# Mutating an antibody against a putative Rhodocyclales histidine kinase

Target sequence: MRILVIDDDVDGADALAALLTQSGHDVEVAYEGSQALGLSFAAEAAIVDLTMPAMDGFEVARRLRQAYGASLRLIAFSGHDDDVTKRRVKVDFDGYLRKPASLADIYKALQR

Starting antibody Fv: VH: EVQLQQSGTVLARPGASVKMSCEASGYNLTHSSIHWVKQRPGQGLEWIGAIYLSSGTTSYIQKFKGKAKLTAVTSTTSVYMELSSLTNEDSAVYYCTLLRNRSGDIYWGQGTLVTVSA VL: EIVLTQSPVTLSVTPGDSVSLSCRASRDVVKNVHWFQQTSHESPRLLIKYASKSVSGIPSRFSGSGSGTDFTLSINSVETEDFGMYFCQQNYLMTGTFGGGTKLEIK

The two are predicted to dock like this:
């Protein structure tokens, strides 16, 4: 699967990308919203950190949806689990992962 | 530290096709894309399209759809551009560039001069 | 299609002057504008990435600003090696168009 990881935590993003690559996925990493929006990568799924400098994960998700439509599975990845955040996620995303997540949780989120 | 080596000067006749190469070397290039840029003498820069090294996925500006064809060999950092149905308007220097996704750094090849004349 | 308009077309200055070059996008490209310099017959080189981010090996007199549709490259105290062509490029959502360029020349 072609997976885009978007997270301003460089070490965390790289570690997640390495784990997914070991599992046989083709993985791209962006450390901020503008970088993610500049890629020519036909992603099938994106795992998006909600809290990033300059452009938050909700705005990134909305812009990616405009470009990719329904073919892209958008998964929110957040340390926040409050009800307000979860309700906002349901508008712009197809799934939600709480930080930290196990590989099993990530694989379940990538599947429908 | 990324180096892009492009193929040599091409002399071609109108109506012919040309295939030029771009070889990238450097550390960990799988998260990169190769872009092609046209520059006619005394003119600005014109983006042609891009190919993603990990997937072979391509994107072209509308003007070059059907004109330019980008290909990559699987498991290599070599990319080719073929230009078809050449005219005098195709006489230019063609650059390849490499975009490192993670850093946003962009590297340029030395260019390939294409001259189309009768 | 996203169009980038650079101004001025030509800028004549004396070494030591400080200058600003403009790049305007036809629609919102967030911060997805990059600046390149092309001096003599050499390949262009990257000066500024993502509107304002510095590039290793580029003199600190080059800086960038802007977001959305209006972008600026600033050169503080122009040096003789800075004369040449300057291009902006956008890379928003799978496109990569360039502006028409600004020529920086000695007065």
């Amino acid at each position: 699967m072609r997976i885009l990881v978007i997270d301003d935590d460089v070490d965390g993003a790289d570690a997640l990308a390495a784990l997914l690559t070991q599992s046989g996925h083709d993985v791209e990493v962006a450390y901020e919203g503008s970088q993610a929006l500049g890629l020519s990568f036909a992603a099938e799924a994106a795992i998006v950190d909600l809290t990033m400098p300059a452009m938050d994960g909700f705005e990134v998700a909305r812009r990616l949806r405009q470009a990719y439509g329904a073919s892209l599975r958008l998964i929110a990845f957040s340390g926040h689990d409050d009800d307000v955040t979860k309700r906002r996620v349901k508008v712009d995303f197809d799934g939600y992962l709480r930080k930290p997540a196990s590989l099993a949780d990530i694989y379940k989120a990538l599947q429908r | 530290e990324v180096q892009l080596q492009q193929s040599g000067t091409v002399l071609a006749r109108p109506g012919a096709s040309v295939k030029m190469s771009c070889e990238a070397s450097g550390y960990n290039l799988t998260h990169s894309s190769i872009h092609w840029v046209k520059q006619r003498p005394g003119q600005g820069l014109e983006w042609i399209g891009a190919i993603y090294l990990s997937s072979g996925t391509t994107s072209y500006i509308q003007k070059f759809k059907g004109k330019a064809k980008l290909t990559a060999v699987t498991s290599t950092t070599s990319v080719y551009m073929e230009l078809s149905s050449l005219t005098n308007e195709d006489s230019a220097v063609y650059y390849c560039t490499l975009l490192r996704n993670r850093s946003g750094d962009i590297y340029w090849g030395q260019g390939t001069l294409v001259t189309v004349s009768a | 299609e996203i169009v980038l308009t650079q101004s001025p077309v030509t800028l004549s200055v004396t070494p030591g002057d400080s200058v600003s070059l403009s790049c305007r996008a036809s629609r919102d490209v967030v911060k997805n504008v990059h600046w390149f310099q092309q001096t003599s017959h050499e390949s262009p080189r990257l000066l500024i990435k993502y509107a304002s981010k510095s590039v290793s090996g580029i003199p600190s007199r080059f800086s960038g600003s802007g977001s959305g549709t209006d972008f600026t490259l600033s050169i503080n105290s122009v040096e003789t090696e800075d004369f040449g062509m300057y291009f902006c490029q956008q890379n928003y959502l799978m496109t990569g168009t360039f502006g028409g360029g600004t020529k920086l020349e000695i007065k």

The target comes from a putative bacterial two-component sensor histidine kinase and may be a single domain of it. The site spans a strand with D26 to V29, a helix and loop with S34 to A42, and a helix with R63 to Y68, plus nearby R2, Y31, E32 and M55.

HC and LC mark the antibody's heavy and light chains, each numbered sequentially, and unmarked residues are the target's. Every structure and outcome here is a model prediction, and experiments might show something different. Each mutant is compared with the template, the best design so far.

## LC K53R

Q: Would LC K53R help or hurt the predicted interaction with the target?

A: Neither, really. LC K53, in CDR-L2, forms a salt bridge with E32, and arginine does the same. Either positive side chain seems to serve, and the template stays.

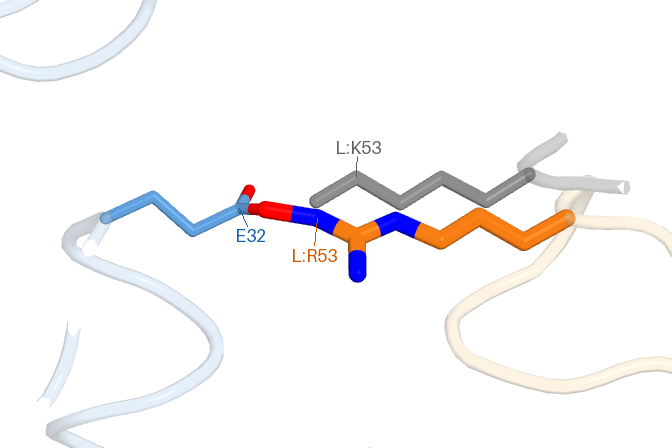
LC K53R beside target E32, with the old side chain gray, the new one orange and the target blue. Here and below, any dashes link polar atoms that lie close in one sampled model; only those that persist from model to model count as bonds in the text.

## HC Y52R + T57S

Q: How's predicted binding affected by HC Y52R + T57S?

A: It isn't, really. In CDR-H2, HC Y52 lies against S40 and F41. Arginine keeps the F41 contact and swaps S40 for a salt bridge with E28, while HC 57 loses a faint touch on A42. Gains and losses may cancel, and neither mutation is kept.

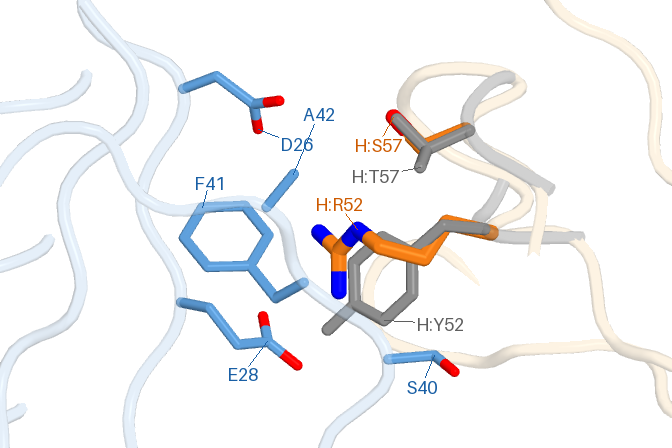
HC Y52R + T57S with target E28, S40, F41 and A42.

## HC S55R + LC K31A + N32D

Q: Does HC S55R + LC K31A + N32D strengthen the antibody's modelled hold?

A: No, predicted binding gets far weaker, and the mutant has no reliable placement. In the template, HC S55 grazes R2, LC K31 grazes S34, and LC N32 rests on S34 and hydrogen-bonds to its backbone. Arginine near R2 could be repelled, and aspartate lacks asparagine's side-chain hydrogen donor, but the causes cannot be separated. The template stays.

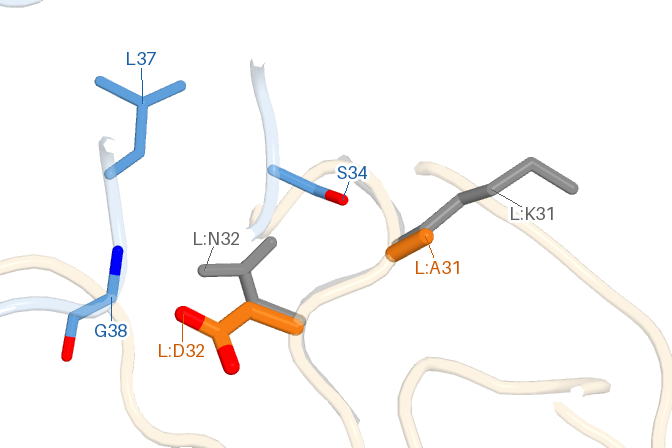
LC K31A + N32D laid onto the template's pose, near target S34, L37 and G38.

## HC Y52E + LC D28N + Y92S

Q: Would HC Y52E + LC D28N + Y92S help or hurt the modelled interaction?

A: Hurt, so the template stays. HC E52 adds a salt bridge with R2 and hydrogen bonds to the F41 and A42 backbone. However, LC 28 trades its salt bridge with R63 for hydrogen bonds and packing. LC Y92, in CDR-L3, sits against L37 and hydrogen-bonds to R63, whereas serine only brushes L37. LC N32 also lets go of S34, though LC K31 picks it up. The light-chain losses plausibly outweigh the gains.

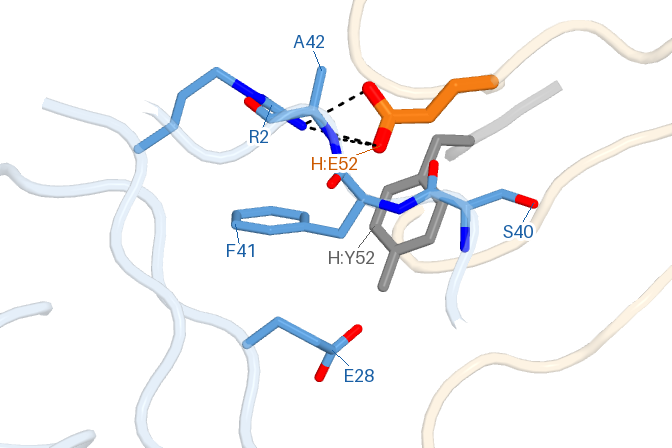
HC Y52E with target R2, S40, F41 and A42.

## HC Y52N + S54R + LC K31D

Q: How's binding affected in the model by HC Y52N + S54R + LC K31D?

A: Hardly at all. HC N52 replaces ring packing with a hydrogen bond to the S40 backbone. HC 54 loses its hydrogen bond to D26 and only skims T21 and V27. LC D31 hydrogen-bonds to S34, while LC N32 and Y50 stop pressing on it. This looks like an even trade, and the template is unchanged.

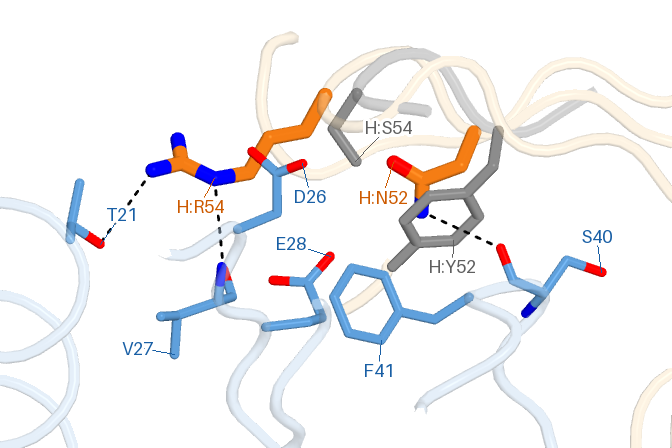
HC Y52N + S54R with target T21, D26, V27, S40 and F41.

## LC Y92Q

Q: Does LC Y92Q strengthen the predicted grip on the target?

A: No, it is predicted to be far weaker, with no dependable pose. This lone mutation removes the ring against L37 and the hydroxyl that bonds to R63. Glutamine can hydrogen-bond, but it probably cannot replace that combination of flat surface and reach. Tyrosine stays.

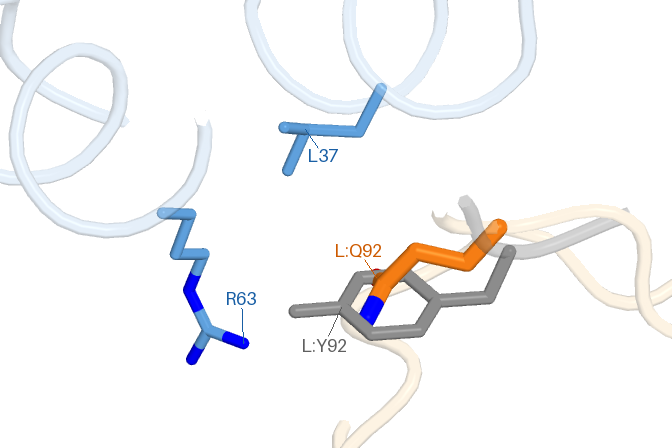
LC Y92Q with target L37 and R63.

## HC R102Y + LC N91S + Y92W

Q: Would HC R102Y + LC N91S + Y92W help or hurt predicted binding?

A: Hurt, and badly, leaving the pose uncertain. In the template, HC R102 of CDR-H3 lies on V29 and bonds through its backbone to Q35, while LC N91 just reaches L37 and G38. Tryptophan keeps a ring at LC 92 but is bulkier and has no hydroxyl for R63. Any of these mutations could contribute, and none is kept.

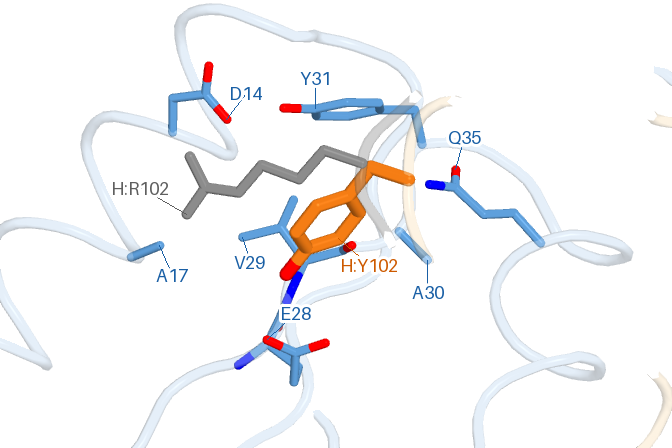
HC R102Y laid onto the template's pose, near target V29, Y31 and Q35.

## LC Y92N

Q: How's computed binding affected by LC Y92N?

A: Very negatively, and again no trustworthy pose emerges. Asparagine is shorter than glutamine and presumably no better at spanning L37 and R63. A polar group alone seems insufficient here, so the template stays.

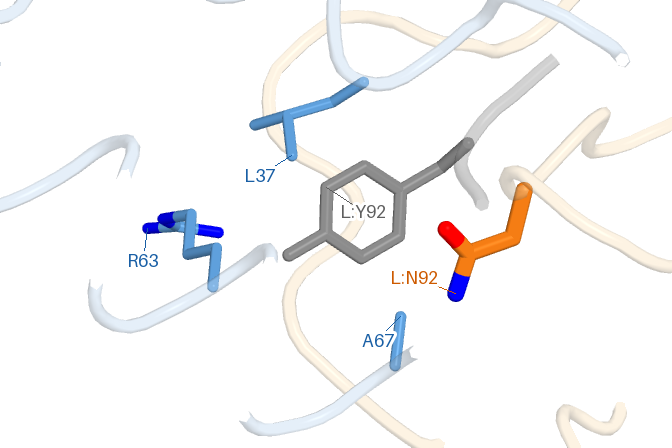
LC Y92N with target L37, R63 and A67.

## HC R100L + LC N91F

Q: Does HC R100L + LC N91F strengthen the modelled hold on the target?

A: Yes, it strengthens predicted binding, and this mutant becomes the template. Where LC N91 made only glancing contact, phenylalanine settles against G38 and S40. Glycine has no side chain, leaving room for a ring to approach the backbone. HC N101 gains a hydrogen bond to the S40 backbone and LC M94 reaches F41 and A42, though LC N32 and Y50 lose packing on S34. HC 100 makes no lasting contact before or after, so the ring is the likelier cause, but it is not tested alone.

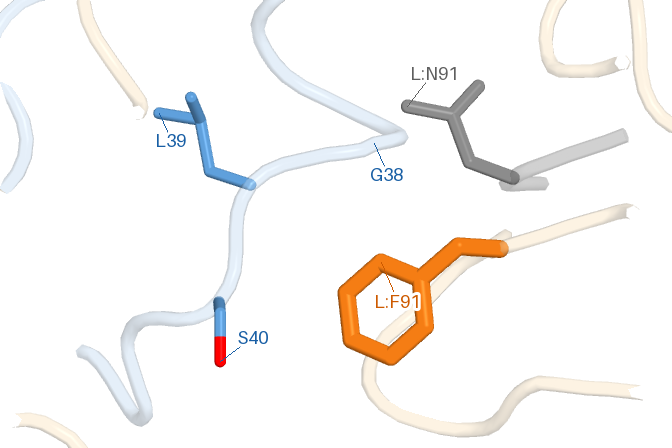
LC N91F with target G38, L39 and S40.

## HC Y52N + S55I + LC V30T

Q: Would HC Y52N + S55I + LC V30T help or hurt the predicted interaction?

A: Help, giving a new template. HC N52 exchanges packing on F41 for a hydrogen bond to the S40 backbone. Isoleucine turns the slight contact at HC 55 into packing against R2, D26 and F41, perhaps replacing the departed ring. LC T30, shaped like valine, still meets M55 and R63 and adds a hydrogen bond to S34.

Elsewhere, HC R102 reaches Y31 and the LC K31 backbone bonds to S34, while hydrogen bonds from HC S33, S54 and N101 to S40 or D26 disappear. The credit belongs to the set.

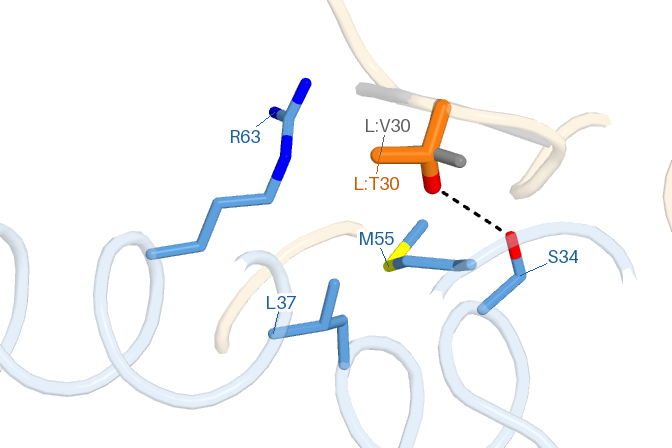
LC V30T with target S34, M55 and R63.

## LC F91Y + Y92F

Q: How's predicted binding affected by LC F91Y + Y92F?

A: Negatively, and the template stays. In effect, a hydroxyl moves to the neighboring ring. LC 91 covers G38, L39 and S40 either way, and LC F92 still meets L37 but cannot hydrogen-bond to R63. That lost bond is the likeliest explanation, though the new hydroxyl could also carry a cost.

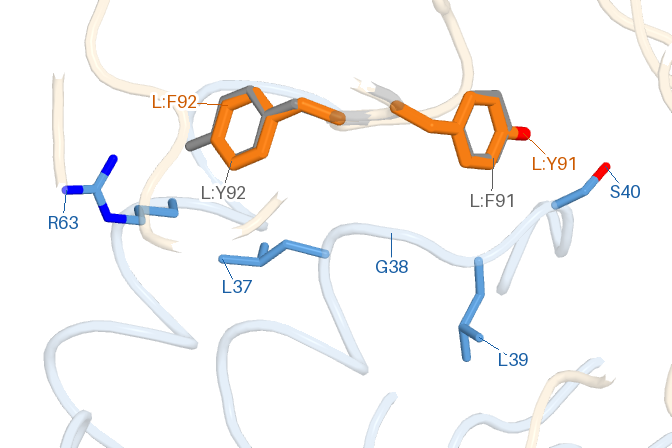
LC F91Y + Y92F with target L37, G38, L39, S40 and R63.

## LC T30E + K31Y

Q: Does LC T30E + K31Y strengthen binding in the model?

A: No, modelled binding gets weaker, and neither mutation is kept. LC E30 gains a salt bridge with R63 and LC Y31 leans on S34, but both positions lose their hydrogen bonds to S34. HC R102 also loses Y31 and a salt bridge with D14. Since R63 already pairs with LC D28 in the template, another acid may add little.

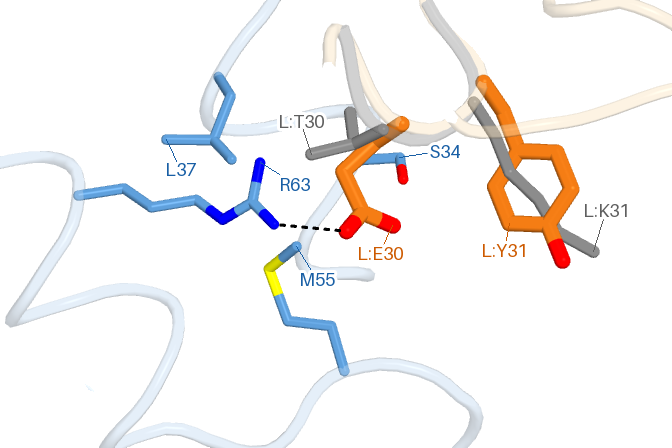
LC T30E + K31Y with target S34, M55 and R63.

## HC A50P + LC L93F

Q: Would HC A50P + LC L93F help or hurt the computed interaction?

A: Hurt, so the template stays. Proline makes fuller contact with S40 than alanine does. LC F93 keeps the backbone hydrogen bond to L37 and the contact with A67, but its side chain leaves L37 for Y68. HC T57 loses A42, and LC F91 loses L39. Leucine may fit this spot better, or proline may strain CDR-H2.

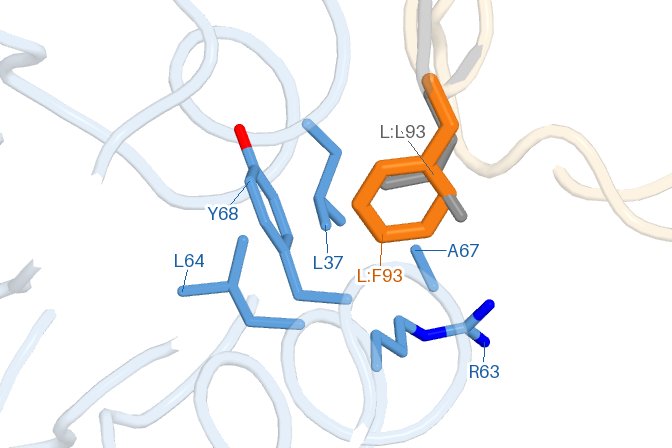
LC L93F with target L37, A67 and Y68.

## LC T30S

Q: How's modelled binding affected by LC T30S?

A: It isn't, really. Serine keeps the hydrogen bond to S34 but, lacking threonine's methyl, loses M55 and R63. LC N32 and Y50 regain packing on S34, which may compensate. The template keeps threonine.

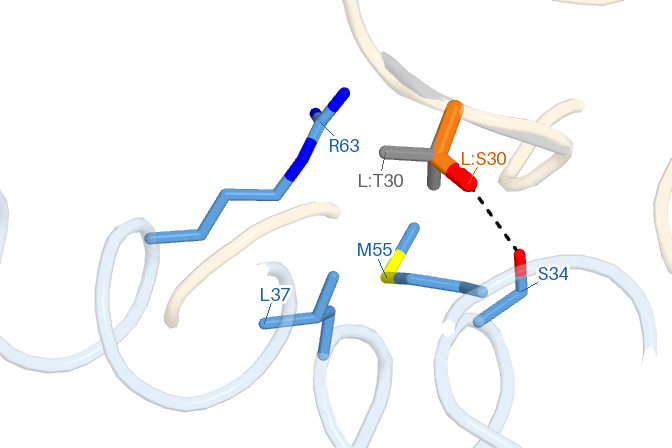
LC T30S with target S34, M55 and R63.

## LC T30V + Y92E

Q: Does LC T30V + Y92E strengthen the predicted hold?

A: No, predicted binding gets far weaker, and the template stays. LC V30 keeps M55 and R63 but cannot hydrogen-bond to S34. LC E92 touches L37 yet loses the bond to R63 and forms no salt bridge despite its charge. Because earlier templates tolerate valine, suspicion falls mainly on losing the tyrosine.

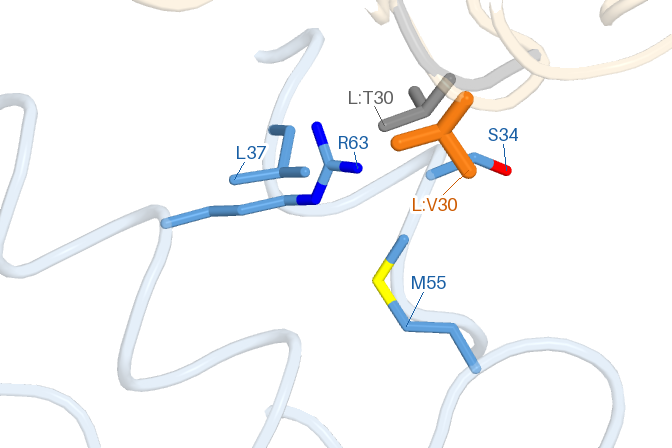
LC T30V with target S34, M55 and R63.

## HC D105N

Q: Would HC D105N help or hurt the predicted interaction?

A: Help, and it becomes the template. Neither residue at this CDR-H3 position makes steady contact with the target, so the effect appears indirect. HC S33 and H35 gain hydrogen bonds to S40. Meanwhile, HC N101 loses its backbone bond to Q35, HC R102 leaves Y31, and LC T30 loses its bond to S34. Removing the charge may let the loops resettle, but the contacts do not clearly explain the gain.

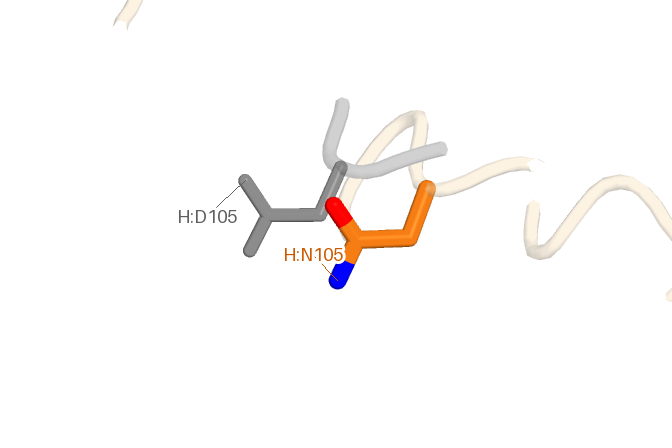
HC D105N, with no target residue close enough to be drawn.

## The best design

Final sequence: VH: EVQLQQSGTVLARPGASVKMSCEASGYNLTHSSIHWVKQRPGQGLEWIGAINLSIGTTSYIQKFKGKAKLTAVTSTTSVYMELSSLTNEDSAVYYCTLLLNRSGNIYWGQGTLVTVSA VL: EIVLTQSPVTLSVTPGDSVSLSCRASRDVTKNVHWFQQTSHESPRLLIKYASKSVSGIPSRFSGSGSGTDFTLSINSVETEDFGMYFCQQFYLMTGTFGGGTKLEIK

This design carries HC Y52N + S55I + R100L + D105N and LC V30T + N91F. It is predicted to bind far better than the starting antibody, and its interface is modelled with confidence.

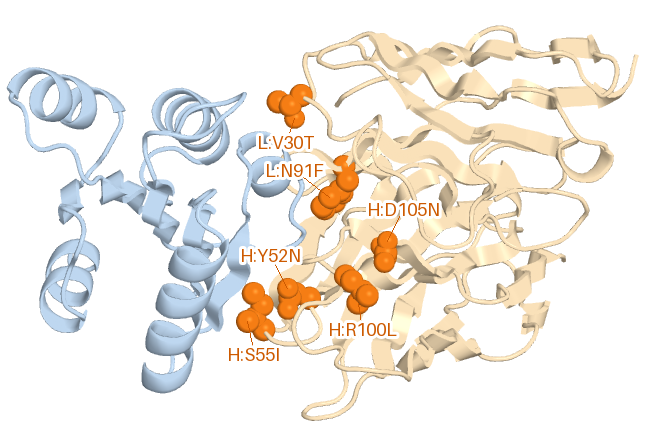
The final complex, with the target pale blue, the antibody pale orange and the mutated side chains as orange spheres.

## What this target wants from a binder

The predictions favor tyrosine at LC 92 most clearly, with its ring on L37 and its hydroxyl at R63. Every mutant replacing it fares worse, although only glutamine and asparagine are tested alone. Around it, they favor phenylalanine at LC 91 against G38 and S40, leucine at LC 93 between L37 and A67, and a small side chain at LC 30, where threonine and serine do about equally well.

In the best model, polar HC S33, H35, N52 and N101 hydrogen-bond to S40, while hydrophobic HC I55 and LC M94 cover F41. HC H31 and N101 engage E28, and HC R102 lies on V29. Opposite charges pair LC D28 with R63, and lysine or arginine at LC 53 with E32. Off the interface, neutral asparagine is preferred to aspartate at HC 105.

The predictions argue against giving up established packing and hydrogen bonds for extra charge or bulk, since no mutant that adds a salt bridge improves on its template.